The starting design is a 64-residue, three-helix minibinder directed at a helix-turn-helix transcriptional regulator from Vibrio. Every structure and binding effect here comes from computer models of the interface, not from measurement.

Target sequence: MAKNQYARTLYLITLNTQKVNQEMLDALKLLCVNVPIVTPEEISLHYQEYKHKILLLSYGEHQALRQALSPIQITEQRFEVVLFDVPKRLTTHELLGFGRLRGVFYQGMPTAEMAVSLADIINGRIRFPEHVSEQLINYWQAKLHQEIPHPFPMLSQRETEILRNLCSASSNTELADTLFISELTVKSHLYNIYKKLNVKNRVEAIEWAKQTLRL

Starting binder: DRARRRRLRRAAYRLLQELIRRGVVDKQEAAELFLAAEAAFNSDDPDYVDELMDEARERLRARR

This is the structural model for those sequences.
């Protein structure tokens, strides 16, 4: 039986195999799995031979490494990435630029902790700091609202304010007084609200608000 | 071709949403799957998108 328990192959990719971060080398020594240290040229020559490839990338080298790998588009397609020696929290745009991330290790991460995290990643686990996971989930949820019809209509702040007050106001005149706008402006906003909620009238809008907003 | 990419992106996002809704994936897994989806849609490799979609469907079937 082949050793199919770890079908994921981890490579430390670097521009210079003789100038590798010492903390990472120490972590690799603690790891009971052989992790080849390779250049972009070596990976490019053997790209088609590897089924599940995890690239261990230093943040300090990442731009140069991605440029060197660009001709074969490895970072955009099938490689999974572990980023290490990260000096500070990254923007969402930066995180998205690494493709399929499996882990993010900040500077100062203890060597033993790195080794354990790498072993987990080889076994198929994800090792993100909690704030990275939250950051990505928040971004995804915002993007989902753009790509799939929102279960709630996208009301403006003013429209939302009007809808909240609609349940307690007895008339458009009262609503206009409460919000310090004209009754004509209230009618215009209500027309847009009804259209966006796909309701026909005030009664239906109030029902929608009670069910959805828990008013 | 642009319309096709939008349809595939929507389908992938619906599958990811379903995985989260059913509790099949934890927070870290959901974040990674989202990164994988974004990488796949920025890729010119159609097999990558299909593999991601198959992975998501398999997780839904395997769970519970």
């Amino acid at each position: 039986m082949a050793k199919n328990q770890y079908a994921r192959t981890l490579y430390l990719i670097t521009l210079n195999t003789q100038k590798v971060n010492q903390e990472m080398l120490d972590a690799l020594k603690l790891l009971c799995v052989n992790v080849p240290i390779v250049t972009p040229e070596e990976i490019s020559l053997h790209y088609q031979e590897y089924k599940h490839k995890i690239l261990l990338l230093s943040y300090g080298e990442h731009q140069a490494l991605r440029q060197a790998l660009s001709p074969i588009q490895i970072t955009e397609q099938r490689f999974e990435v572990v980023l290490f020696d990260v000096p500070k929290r990254l923007t969402t745009h930066e995180l998205l630029g690494f493709g399929r991330l499996r882990g993010v290790f900040y500077q100062g991460m203890p060597t033993a902790e790195m080794a354990v995290s790498l072993a987990d990643i080889i076994n198929g686990r994800i090792r993100f700091p909690e704030h990275v996971s939250e950051q990505l989930i928040n971004y995804w949820q915002a993007k989902l609202h753009q790509e799939i019809p929102h279960p709630f209509p996208m009301l403006s702040q003013r429209e939302t304010e009007i809808l909240r007050n609609l349940c307690s106001a007895s008339s458009n005149t009262e609503l206009a007084d409460t919000l310090f706008i004209s009754e004509l402006t209230v009618k215009s906003h209500l027309y847009n609200i009804y259209k966006k909620l796909n309701v026909k009238n005030r009664v239906e809008a109030i029902e929608w608000a009670k069910q959805t907003l828990r008013l | 071709d642009r319309a096709r990419r939008r349809r595939l992106r929507r389908a992938a996002y619906r599958l990811l949403q379903e995985l989260i809704r059913r509790g099949v994936v934890d927070k870290q897994e959901a974040a990674e799957l989202f990164l994988a989806a974004e990488a796949a849609f920025n890729s010119d490799d159609p097999d990558y998108v299909d593999e991601l979609m198959d992975e998501a469907r398999e997780r839904l079937r395997a769970r519970r």

The binder's first two helices lie against a target helix running from around S133 to E147. Helix 1 gathers around the target's W140. Helix 2 sets binder L35 among the target's L96, L101, F128 and L136, while binder K27 and E32 form salt bridges to target E134 and R100/R102, respectively. Helix 3 reaches the target's R78.

Binder Y13, on helix 1, rests against the target's W140, L144 and E147. Imagine a mutant differing from the start only by Y13E. How would its affinity compare?

Prediction: Lower, and the model cannot place it reliably. Glutamate probably covers this largely nonpolar patch less well than a ring, and it brings negative charge near target E147.

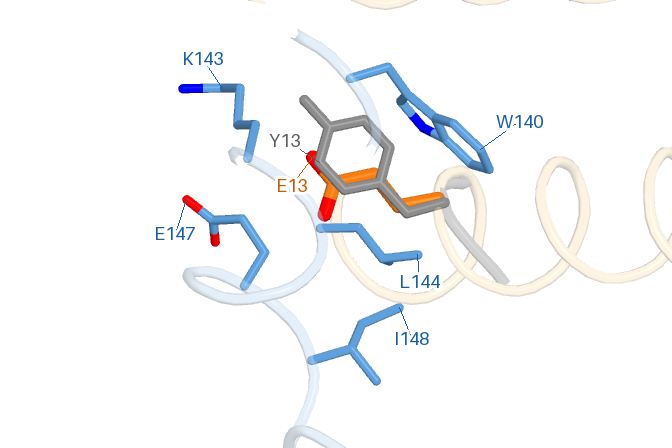
Y13E laid onto the earlier pose near target W140, L144 and E147, with the old side chain gray, the new one orange and target residues blue. Here and below, any dashes link polar atoms that lie close in one sampled model; some don't hold up in repeat predictions, and the text doesn't count them.

On helix 2, binder Q28 touches target I126 and F128 and hydrogen-bonds to the latter's backbone, while binder A36 touches target R100. Is Q28N/A36Y an improvement or a regression in binding?

Prediction: An improvement, and it becomes the running best. N28 hydrogen-bonds to target S133 and the backbone of I126, Y36 lies against R100, and binder E38 gains a salt bridge to target K143. The shorter amide may fit its polar partners better, though neither replacement is tested alone.

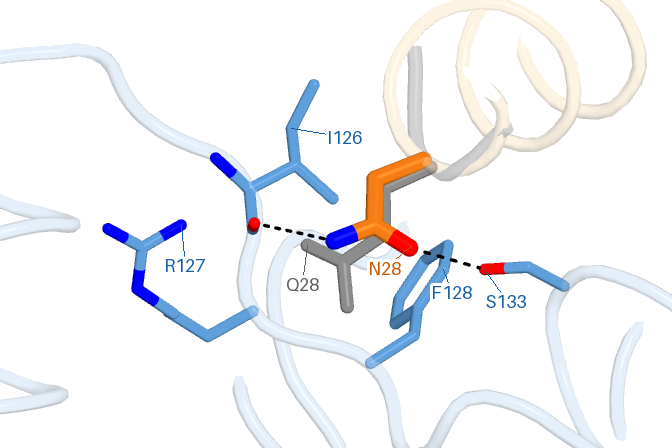
Q28N, with the old binder laid onto the new pose, near target I126, F128 and S133.

Binder F34, on helix 2, now nestles among target L96, L136, Y139 and W140, and binder Y48, on helix 3, leans on target R78. Does F34L/Y48E lose or gain affinity?

Prediction: It loses a great deal, and no dependable pose emerges. Two aromatic contact surfaces disappear together, so the blame cannot be divided.

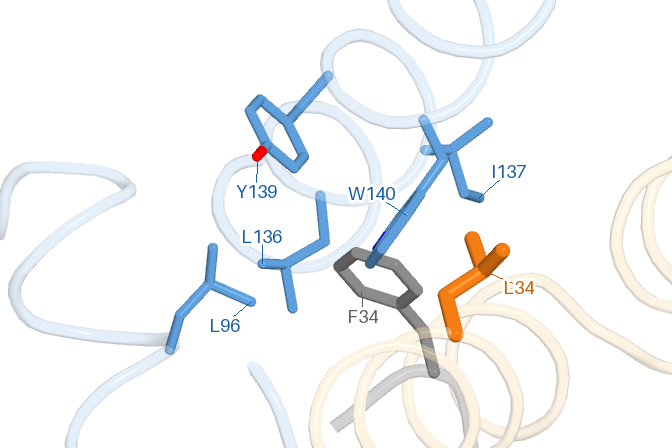
F34L among target L96, L136, Y139 and W140.

On helix 1, binder A11 has no lasting target contact, while Q17 touches target L144 and F152. Would A11E/Q17L hurt how the binder sticks?

Prediction: No, likely no real effect, and the running best stands. E11 also lacks a steady partner, L17 keeps only L144, and binder F34 and E38 lose some contact. A greasier side chain at 17 brings no evident benefit.

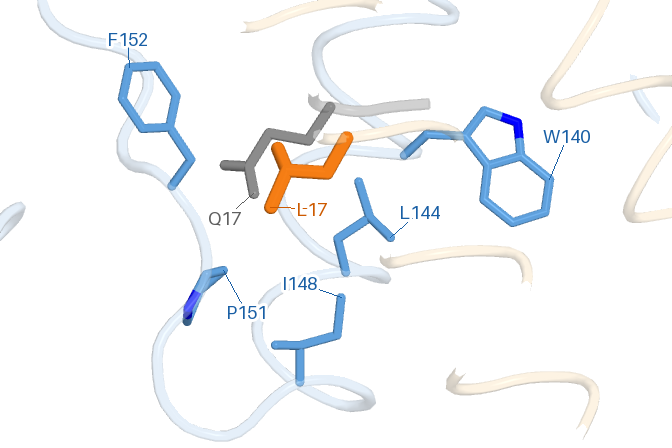
Q17L near target W140, L144 and F152.

Binder Y48 lies against target R78. In what direction, if any, would Y48E alone move binding?

Prediction: Sharply downward, with no trustworthy pose. Although glutamate could pair with arginine, the ring's broad face probably offers packing that an opposite charge cannot replace.

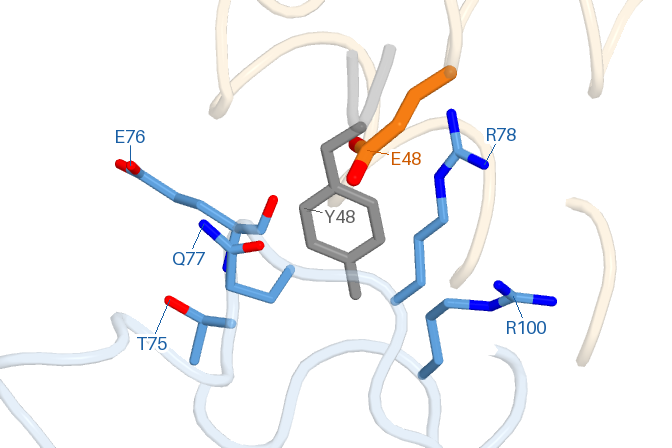
Y48E near target Q77, R78 and R100.

Binder Y13 now touches target W140, K143 and L144, and binder F34 meets W140 along with L96, L136 and Y139. How would the affinity of Y13E/F34L compare with the running best?

Prediction: Far lower, and its placement is uncertain. Both rings adjoining the target's W140 are gone, which plausibly undermines the middle of the interface.

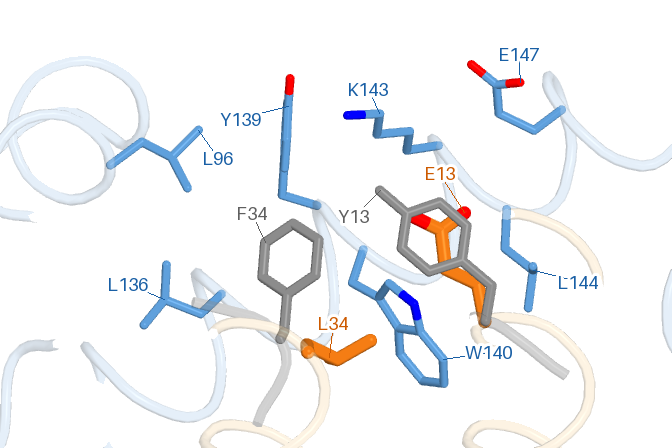
Y13E/F34L laid onto the earlier pose near target L96, Y139, W140 and L144.

Suppose only binder Y13, the neighbor of target W140, K143 and L144, is replaced. Is Y13E an improvement or a regression over the running best?

Prediction: A large regression, again without a reliable pose. This replacement is enough to do the damage even with F34 intact, which suggests that the tyrosine's packing matters in its own right.

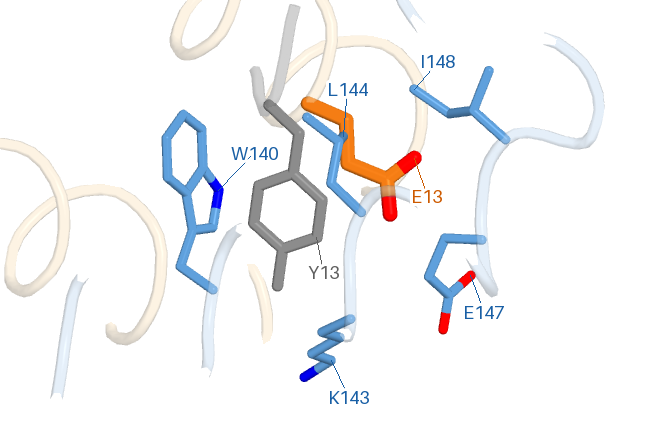
Y13E laid onto the earlier pose beside target W140, K143 and L144.

Binder F34 and L35 both touch target L96 and L136, with L35 also reaching L101 and F128. Does F34Y/L35F gain or lose affinity?

Prediction: It loses heavily, and the model settles on no convincing arrangement. The added hydroxyl, the bulkier residue at 35, or both may overfill a snug hydrophobic site.

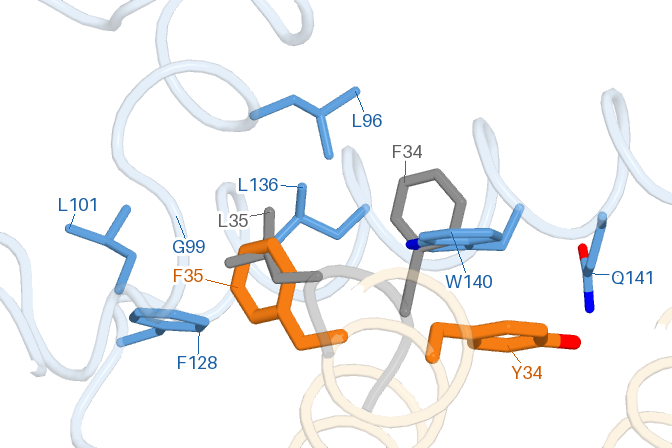
F34Y/L35F near target L96, L101, F128, L136 and W140.

Binder Q17 contacts target L144 and F152, and binder Y48 contacts target R78. Would Q17L/Y48E hurt binding?

Prediction: Yes, badly, leaving the pose in doubt. Y48E is the likely cause, since it does as much alone, whereas Q17L belongs to an earlier neutral pair.

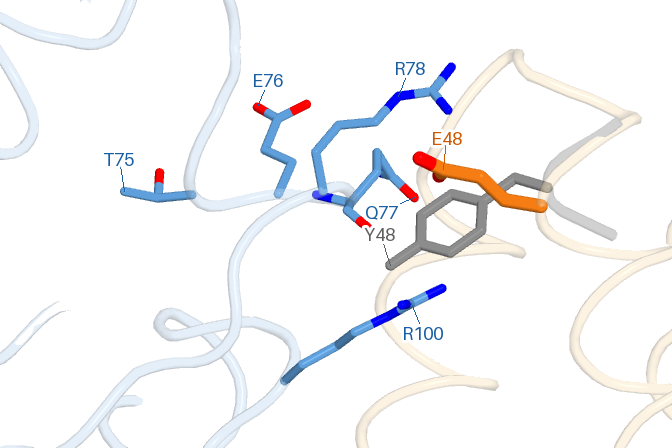
Y48E beside target Q77, R78 and R100.

Binder A31, on helix 2, tucks against target F128, S133 and L136, while binder Y48 meets target R78. Which way, if any, would A31G/Y48K move binding?

Prediction: Far downward, with no credible pose. Glycine removes a contacting methyl group and can loosen a helix, and lysine swaps the ring for a positive charge beside arginine. Either could be responsible.

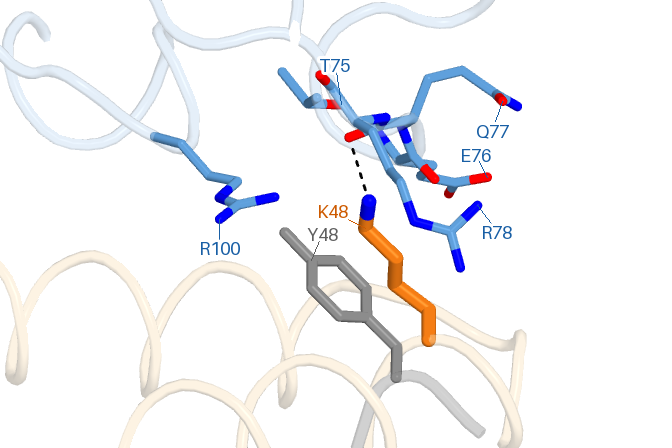
Y48K near target Q77, R78 and R100.

Binder Y13 covers target W140, K143 and L144, and binder E32 forms salt bridges with target R100 and R102 while touching I126. Imagine Y13S/E32D. How would its affinity compare?

Prediction: Lower. D32 keeps both salt bridges and the I126 contact, but S13 only grazes L144, and binder L35 and E38 lose touch with target L96. The missing ring is the likelier cause, though the pair is not separated.

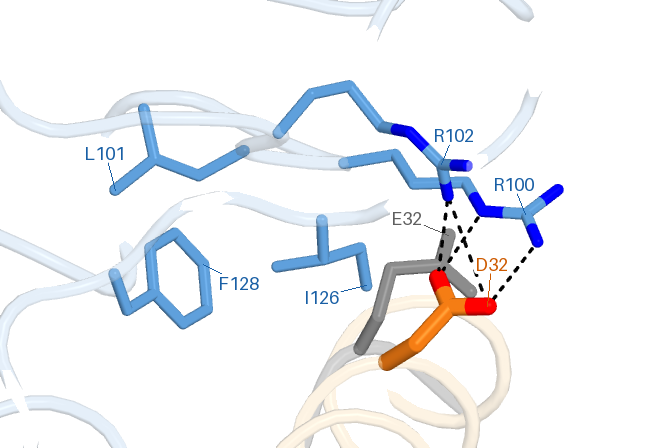
E32D beside target R100, R102 and I126.

Binder R14, on helix 1, just brushes target I148, F152 and T212, whereas binder F34 sits among target L96, L136, Y139 and W140. Is R14W/F34M an improvement or a regression?

Prediction: A large regression, and the model finds no dependable fit. Flexible methionine may fill the site less well than a flat ring, but the bulky tryptophan could also interfere.

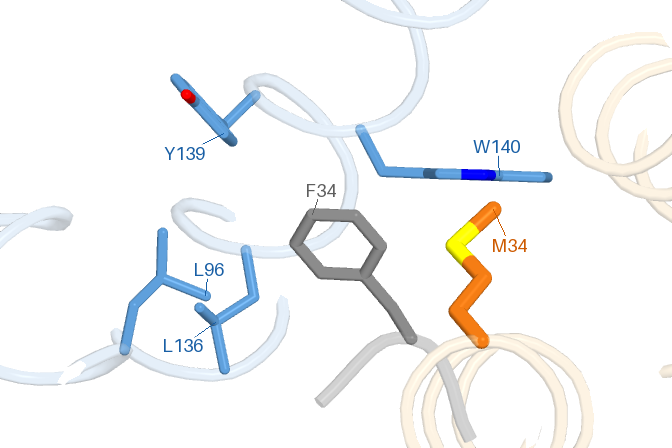
F34M laid onto the earlier pose among target L96, L136, Y139 and W140.

On helix 1, binder A11 has no steady target partner and I20 touches target W140. Does A11E/I20L lose or gain affinity?

Prediction: It gains, and becomes the running best. L20 meets target I137 instead, E11 makes no lasting contact, and binder K27 loses a salt bridge to target E130. Leucine's different branching may suit this nonpolar spot. It is the likelier contributor, since A11E also appears in a neutral pair, but it is not isolated.

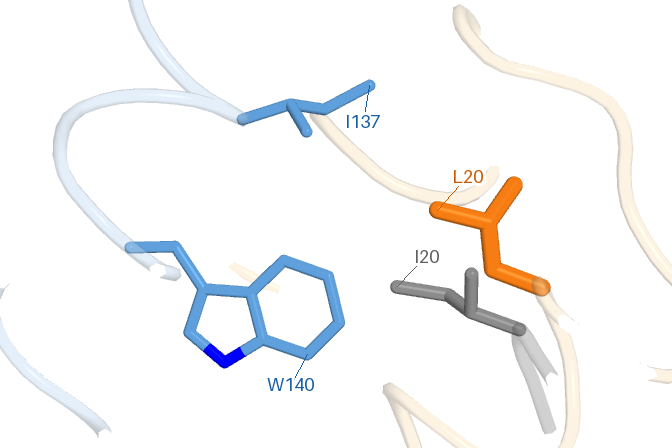
I20L beside target I137 and W140.

Binder Y36, on helix 2, lies against target R100. Would Y36Q hurt how the binder sticks?

Prediction: No, it should help, and this mutant is the new running best. Q36 still touches R100, the pose shifts, and binder E32 adds packing against target R102. A slimmer polar side chain may let the helix settle more comfortably beside these arginines.

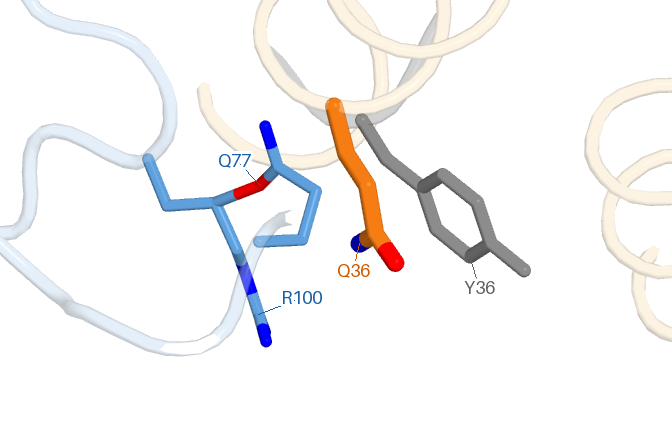
Y36Q, with the old binder laid onto the new pose, near target Q77 and R100.

In this pose binder E38, on helix 2, touches target L96, and binder Y48 rests on target Q77. In what direction, if any, would E38Q/Y48E move binding?

Prediction: Steeply downward. Q38 only skims L96 and Y139, and the pose shifts. E48 forms a salt bridge with target R100, but binder E32 loses its own, and binder Y13 and F34 each lose a contact. The new glutamate may compete for R100, though E38Q could contribute too.

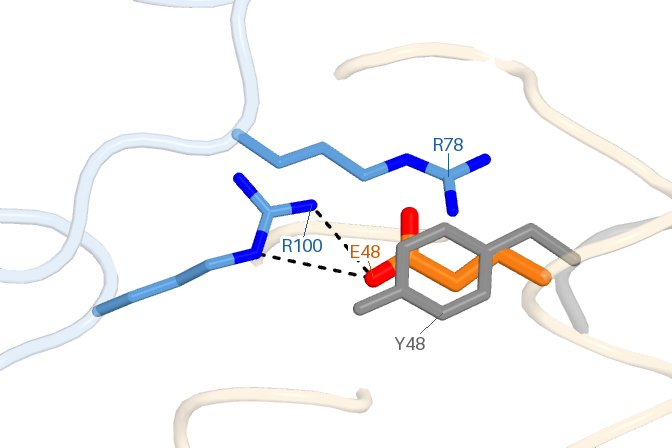
Y48E, with the old binder laid onto the new pose, near target R78 and R100.

The best design overall carries A11E/I20L/Q28N/A36Q relative to the start. It has a confidently modelled interface and is predicted to bind far better.

Final binder: DRARRRRLRREAYRLLQELLRRGVVDKNEAAELFLQAEAAFNSDDPDYVDELMDEARERLRARR

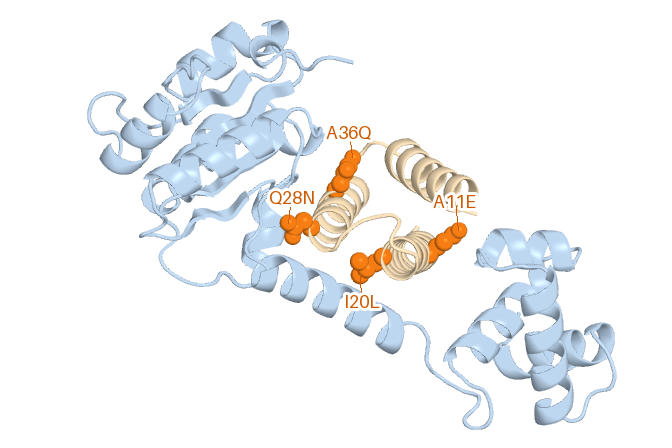
The final complex, with the target pale blue, the binder pale orange and side chains that differ from the start as orange spheres.

The predictions favor a closely fitted hydrophobic center. That means a tyrosine ring at binder position 13 over target W140 and L144, phenylalanine at 34 beside Y139 and W140, and alanine at 31 and leucine at 35 against F128 and L136. Tyrosine at 48, near target Q77 and R78, is also worth keeping. The evidence is firmest for 13 and 48, because the other three change only in pairs.

Around that center, the models favor leucine at 20 against target I137, asparagine at 28 for hydrogen bonds to I126 and S133, an acid at 32 facing R100 and R102, and glutamine over tyrosine at 36. Binder positions 11 and 17 appear more forgiving. The predictions argue against shrinking or enlarging the central side chains, and against trading the rings at 13 or 48 for charges, even where a salt bridge looks available.